Side-chain recognition between a minibinder and a DUF4248 protein

The target was a DUF4248 domain-containing protein from Bacteroidales: MEKQTDFRIRCYGRTELAQLYNPCLTPKAAYRKLIGWIDHYPGLAVRLAELGKLPGSRSYTPAQVREIVEALGEP

The starting design was a helical minibinder of 82 residues: LEELIRNLEEFAEEIEEEATSDDDVDIEFLEKMISMHSAVAAYIIRRAREAGDPERVRSLRAKIAAYNALFAELLERRRRQQ

Co-folded model of the target and the binder:
Amino acid sequence: MEKQTDFRIRCYGRTELAQLYNPCLTPKAAYRKLIGWIDHYPGLAVRLAELGKLPGSRSYTPAQVREIVEALGEP
Amino acid sequence: LEELIRNLEEFAEEIEEEATSDDDVDIEFLEKMISMHSAVAAYIIRRAREAGDPERVRSLRAKIAAYNALFAELLERRRRQQ
């Protein structure tokens, strides 16, 4: 059972993670918002690419999720 | 460096896929994907220049120019569909 209030670093689908940040949006809208935030932070897209995938990938590894969370904060 | 180049190529394929998909393509979203591609491409070129690999720099510039021309054409087509 996951903790009630804590976000966990693990593999997430792109829309899965996006909806954690914006739970009231449709999956597509949430994803577009997440991409806009990643594009906003200097070097984040590059760091995600160095970890194996660009921010537009269908899923993110735990390492990539950690980078996103460090830049954006926990959802 | 090689992994970054591969990732950029995969992202370019994803951009093309989004631009040629049926419906509901948000032009603003497509522009953001292209913007991220450009930022990563510039970074990769800089890495190749710093590594002293002029052949790779030349190859990357040609490939990136081809992608940019493709993305501009795809974006224009989508705008006409709006």
């Amino acid at each position: 059972m996951e903790k009630q209030t804590d976000f966990r670093i693990r593999c997430y689908g792109r829309t899965e993670l996006a909806q954690l940040y914006n739970p009231c949006l449709t999956p597509k809208a949430a994803y577009r918002k997440l991409i806009g935030w990643i594009d906003h932070y200097p070097g984040l897209a590059v760091r995600l690419a160095e970890l194996g995938k660009l921010p537009g990938s269908r899923s993110y590894t735990p390492a990539q999720v950690r980078e996103i969370v460090e830049a954006l904060g926990e959802p | 460096l090689e992994e970054l180049i591969r990732n950029l190529e995969e992202f370019a394929e994803e951009i093309e896929e989004e631009a040629t998909s049926d419906d509901d393509v948000d032009i603003e979203f497509l522009e953001k994907m292209i913007s991220m591609h450009s930022a990563v491409a510039a970074y990769i070129i800089r890495r190749a220049r710093e590594a002293g690999d002029p052949e790779r720099v030349r190859s990357l510039r040609a490939k990136i120019a081809a992608y940019n021309a493709l993305f501009a054409e795809l974006l224009e087509r989508r705008r006409r569909q709006q």

The site on the target combined nonpolar surface, from helical Y31, I35, A45, V46 and A49 and loop residues L54 and P55, with basic R14, K28, R32 and K53 and acidic D39 and E50. All structures and binding effects described here were computed, not measured.

Trial 1. The starting design, which had no reliably predicted position on the target, received E3K, L8F and F11K in helix 1 and F29M in helix 2. The variant scored below it, leaving the starting design as the current lead. Neither could be placed with confidence, so contacts offered no explanation.

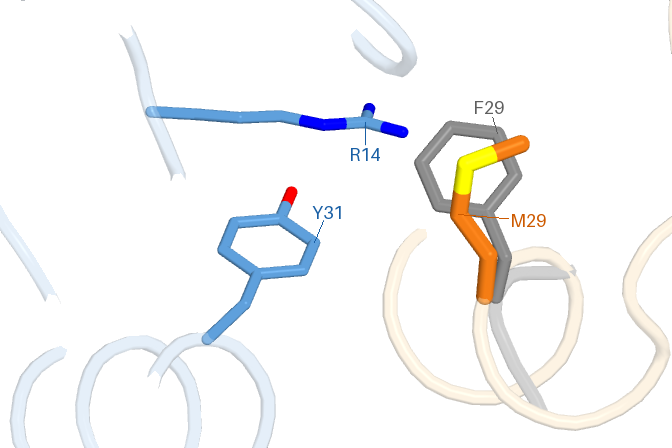
F29M near target R14 and Y31, with the old binder laid onto the new pose, the old side chain gray, the new one orange and target residues blue. Dashes in these pictures mark polar contacts in a single prediction; the text goes by what most predictions agree on, which may be fewer bonds.

Trial 2. E3W and L8P altered two helix 1 residues with no established partners. The pair was disfavored by the calculation and dropped. The binding mode remained uncertain, although proline, which lacks a backbone NH, may have disturbed the helix.

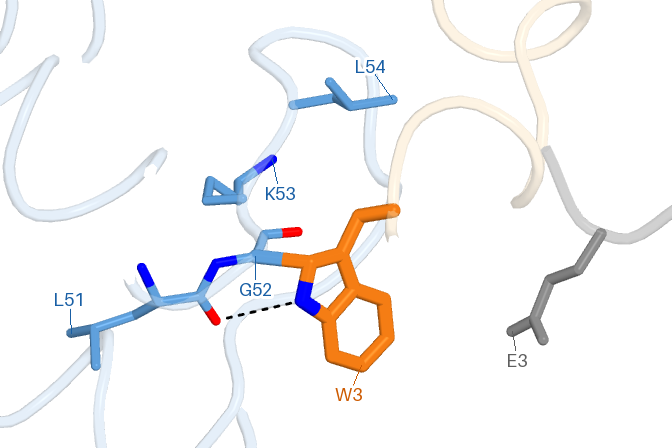
E3W near target L51, G52, K53 and L54, with the old binder laid onto the new pose.

Trial 3. F29I and A39E were made in helix 2, where no contacts could yet be assigned. Predicted binding was far stronger, and the variant became the current lead. Binder I29 nestled against target Y31, R32 and I35, perhaps suiting that surface better than a ring. Binder E39 touched target V46, despite the like charge of target D39 nearby. Neither mutation was tested alone.

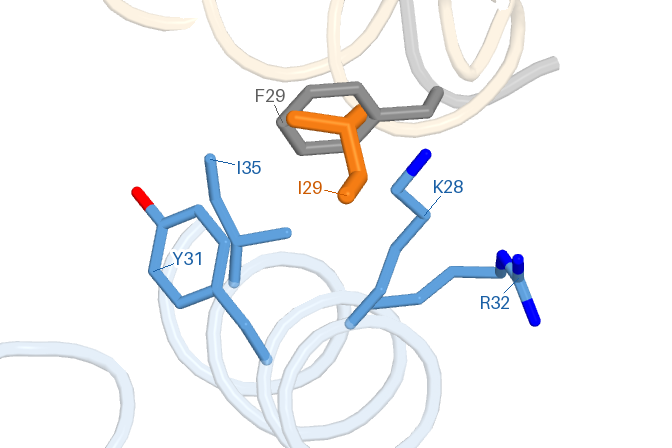
F29I among target K28, Y31, R32 and I35.

Trial 4. The mutations were N7E, K32H, E39A and V40F. Binder N7 had hydrogen-bonded to the target backbone at A49 and G52, K32 had touched target I35 and G36, and E39 and V40 had lain around target V46. The variant was inferior by the score and was discarded. Its pose shifted, with E7 bonding to the backbone of target L54, H32 to target D39, and F40 meeting target A49, K53 and L54. The bulky ring may have displaced the binder.

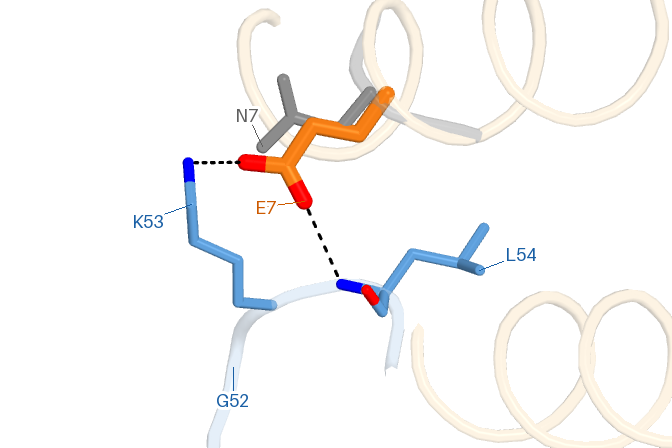
N7E beside target G52, K53 and L54, with the old binder laid onto the new pose.

Trial 5. N7D and K32S replaced the same backbone-binding asparagine and the lysine over target I35 and G36. Predicted binding was far weaker, so the current lead stood. Binder S32 hydrogen-bonded to target D39, but D7 merely rested on target L54. Aspartate lacks asparagine's hydrogen-bond donor, a plausible reason for the lost backbone bonds.

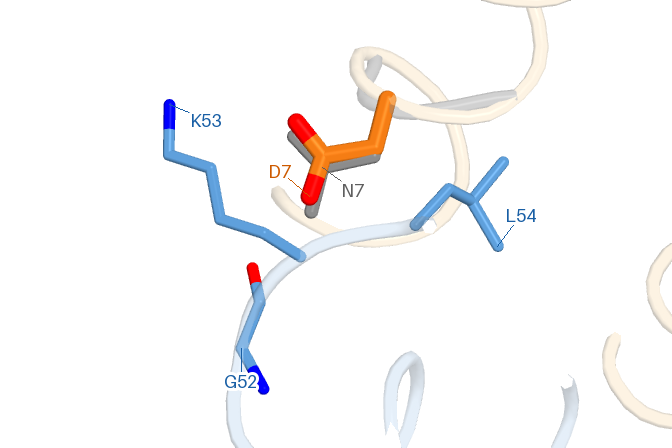
N7D beside target G52, K53 and L54, with the old binder laid onto the new pose.

Trial 6. K32S was next combined with F11Y, M36I and R61E. Binder F11 and R61, the latter in helix 3, had lacked steady partners, while M36 had covered target I35, D39 and A45. The set was favored by the calculation and carried forward. Binder Y11 lay along target L54 to G56, bonding to the P55 backbone, I36 added target P55, and S32 touched target I35. Fuller coverage of the loop may have helped. Serine's acceptability here cast suspicion on N7D in trial 5.

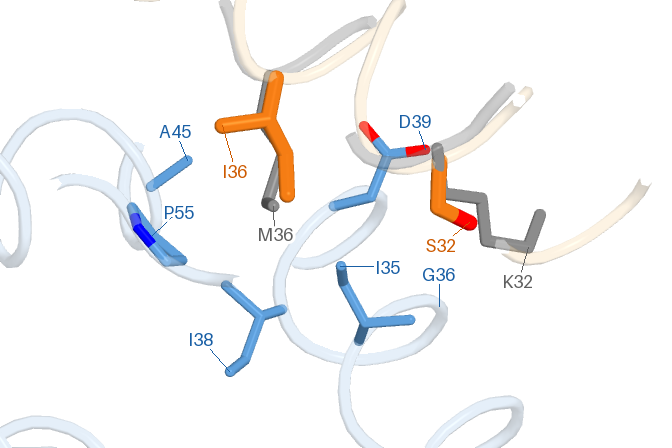
M36I and K32S with target I35, D39, A45 and P55.

Trial 7. Y11A removed that tyrosine from the target loop, and M33L replaced a helix 2 methionine that had only grazed target I35 and G56. The variant scored above the current lead and succeeded it. Binder A11 still reached target L54, and L33 settled against target I35. The tyrosine's hydrogen bond was evidently dispensable in this pairing, and leucine may have supplied a snugger fit.

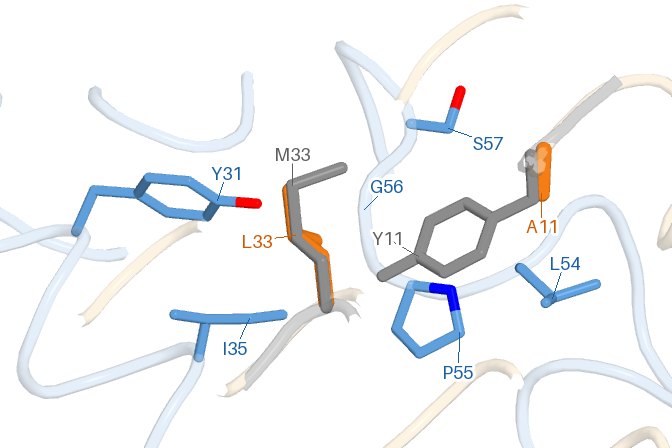
Y11A and M33L with target Y31, I35 and the loop from L54 to S57.

Trial 8. I5V, D24P, E28Q and Y43H came together. Binder I5 had no steady partner, and loop residue D24 had a backbone hydrogen bond to target K28. In helix 2, E28 had paired with target R32, and Y43 had met target V46 and E50. The mutations were predicted to stabilize the complex, and all were kept. P24 preserved the backbone bond, Q28 and H43 hydrogen-bonded to target R32 and E50 respectively, and binder D23 gained a salt bridge to target K28. Proline may have steadied the loop, though its share was not isolated.

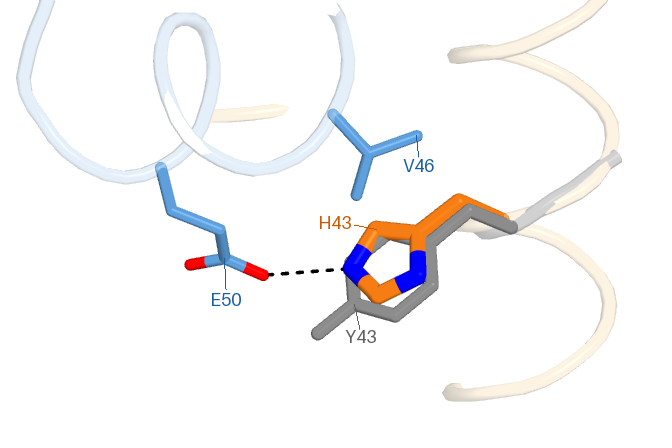
Y43H beside target V46 and E50.

Trial 9. The mutations were L4W, E10Q, D26E and V40Y. Binder L4 had touched target A49 and E50, V40 had touched target A49 and L54, and E10 and D26 had formed salt bridges with target K53 and R32 respectively. The calculation strongly disfavored the variant, and it was set aside. E26 kept its bridge, but Q10 could not, W4 only brushed target E50, and binder N7 lost its bond to target G52. The aromatic rings were possibly too large for the surface around target A49.

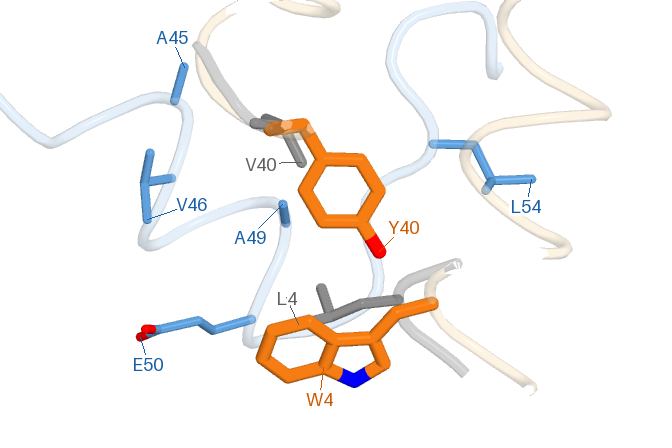
V40Y and L4W with target A45, V46, A49, E50 and L54.

Trial 10. E10L, E18D, D23F and R47N changed the binder's salt-bridge partners for target K53, R14, K28 and E50, in that order. The variant scored far below the current lead and could no longer be placed reliably. Removing or shortening these charged side chains probably cost interactions that oriented the binder.

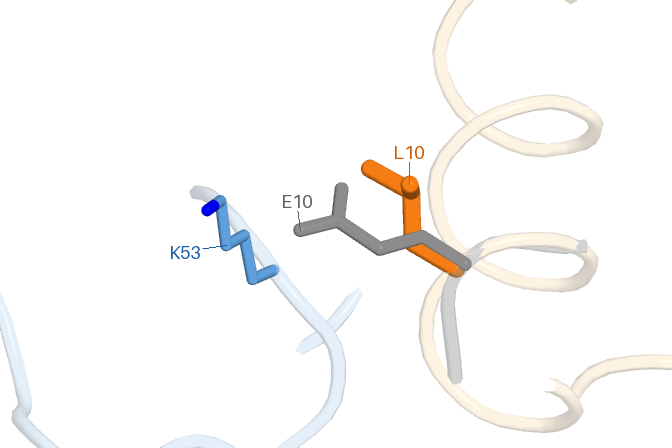
E10L near target K53, with the variant laid onto the earlier design's pose.

Trial 11. L8N, A11H, I29L and E39K were combined. Binder L8 had skimmed target L54 and A11 had rested on it, I29 had met target Y31, R32 and I35, and E39 had sat near target D39. Predicted binding was weaker, and none was retained. L29 kept the same partners and K39 formed a salt bridge with target D39, but positions 8 and 11 left target L54, and the bridge from binder E18 to target R14 broke. Such losses apparently outweighed the new charge pair.

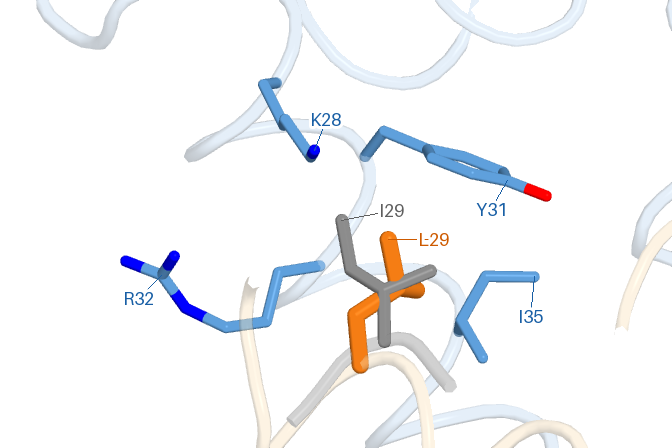
I29L among target K28, Y31, R32 and I35.

Trial 12. The mutations were L4M, N7A, A11K and P24A. The helix 1 residues had contacted the target between A49 and L54, and P24 had bonded to target K28. The variant was far inferior by the score and was dropped. M4 and A24 preserved their contacts, whereas A7 lost the bond to target G52 and K11 found no steady partner. The cost therefore seemed likelier to lie at binder positions 7 and 11.

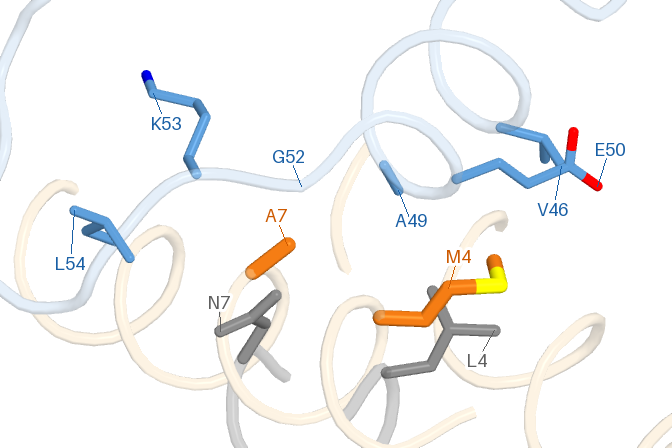
L4M and N7A with target A49, E50, G52, K53 and L54.

Trial 13. E18M and D26E altered the partners of target R14 and R32, while L33F and H43F replaced residues facing target I35 and E50. The set was predicted to destabilize the complex greatly and was not kept. F33 spread over target Y31, I35, P55 and G56, but both salt bridges disappeared, as did the hydrogen bonds to target E50 and G52. Broader nonpolar contact apparently could not replace these polar links.

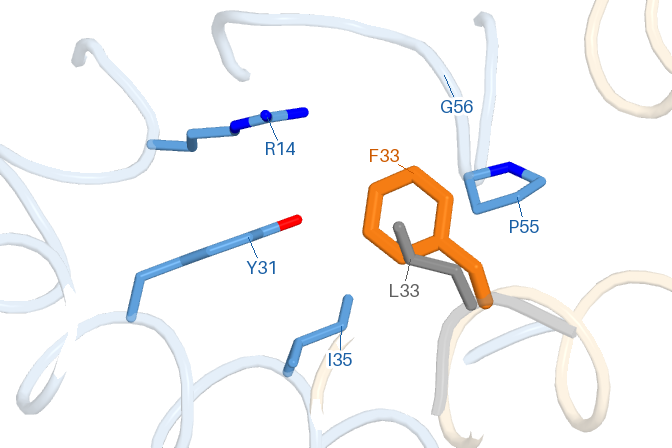
L33F with target R14, Y31, I35, P55 and G56.

Trial 14. Q28S and R47K changed helix 2 residues that had made a hydrogen bond to target R32 and a salt bridge to target E50. Predicted binding was essentially unchanged, and the current lead stayed. S28 still touched target R32 without the hydrogen bond, and K47 maintained the bridge. This suggested that the bond mattered little and that either cation could serve.

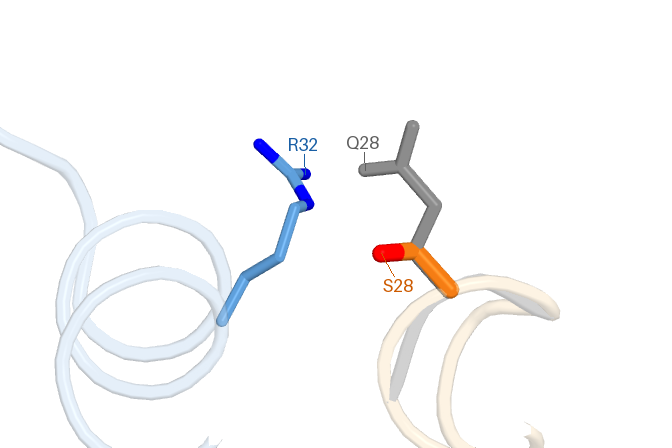
Q28S beside target R32.

Trial 15. L4A, V25L, V40I and R47E were introduced. Binder L4 and V40 had shared target A49, loop residue V25 had grazed target R14, and R47 had paired with target E50. The variant scored far below the current lead. I40 kept its partners and L25 made only glancing contact, but A4 no longer held the target and E47 faced a like charge in target E50. Repulsion and lost packing were both plausible causes.

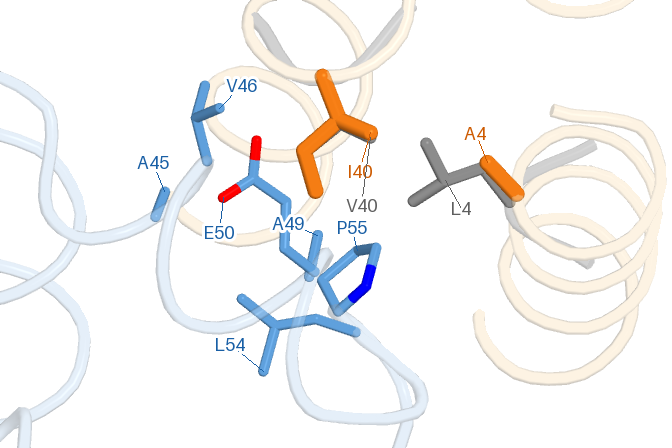
V40I and L4A with target V46, A49, E50, L54 and P55.

Trial 16. E18K reversed the helix 1 charge paired with target R14, and S35G removed a helix 2 hydroxyl bonded to target D39. Predicted binding was far weaker, and no dependable pose remained. Lysine may have repelled target R14, and glycine may have loosened the helix as well as forfeiting the bond.

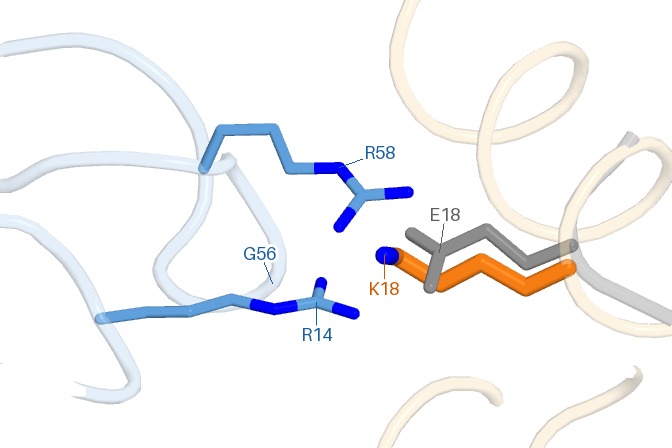
E18K near target R14, G56 and R58, with the variant laid onto the earlier design's pose.

The best design overall came from trial 8 and scored far above the start: LEELVRNLEEAAEEIEEEATSDDPVDIQILESLISIHSEVAAHIIRRAREAGDPERVRSLEAKIAAYNALFAELLERRRRQQ

Relative to the start, it carried I5V, F11A, D24P, E28Q, F29I, K32S, M33L, M36I, A39E, Y43H and R61E.

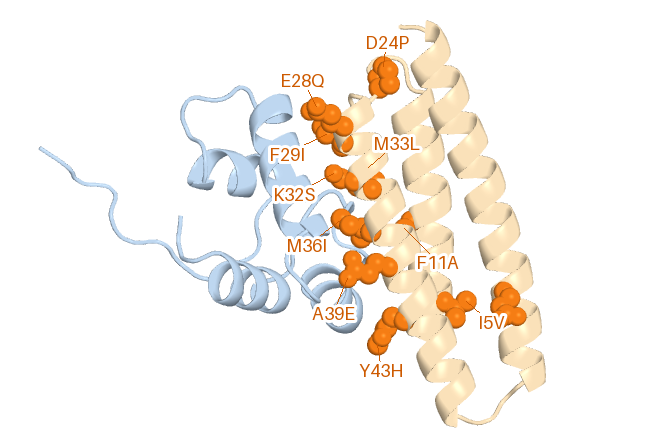
The final complex, with the target pale blue, the binder pale orange and side chains differing from the start as orange spheres.

Against this target, the predictions favored compact aliphatic side chains along helix 2: I29, L33 and I36, with small S32, around target I35, and V40 against target A49 and L54. On helix 1 they favored leucine at 4, alanine at 11 and asparagine at 7, whose bond to the target G52 backbone vanished in many lower-scoring variants.

Around this core they favored complementary charge, with acids at binder positions 10, 18, 23 and 26 facing target K53, R14, K28 and R32, and arginine or lysine at 47 facing target E50. Binder S35 and H43 added hydrogen bonds to target D39 and E50. Binder E39 was an exception, tolerated beside a like charge. The calculation disfavored sets that put aromatic bulk at binder positions 4, 33 or 40, replaced N7, or removed or reversed the charges at 10, 18, 23 or 47. Because mutations always came in groups, each positional preference remained an inference.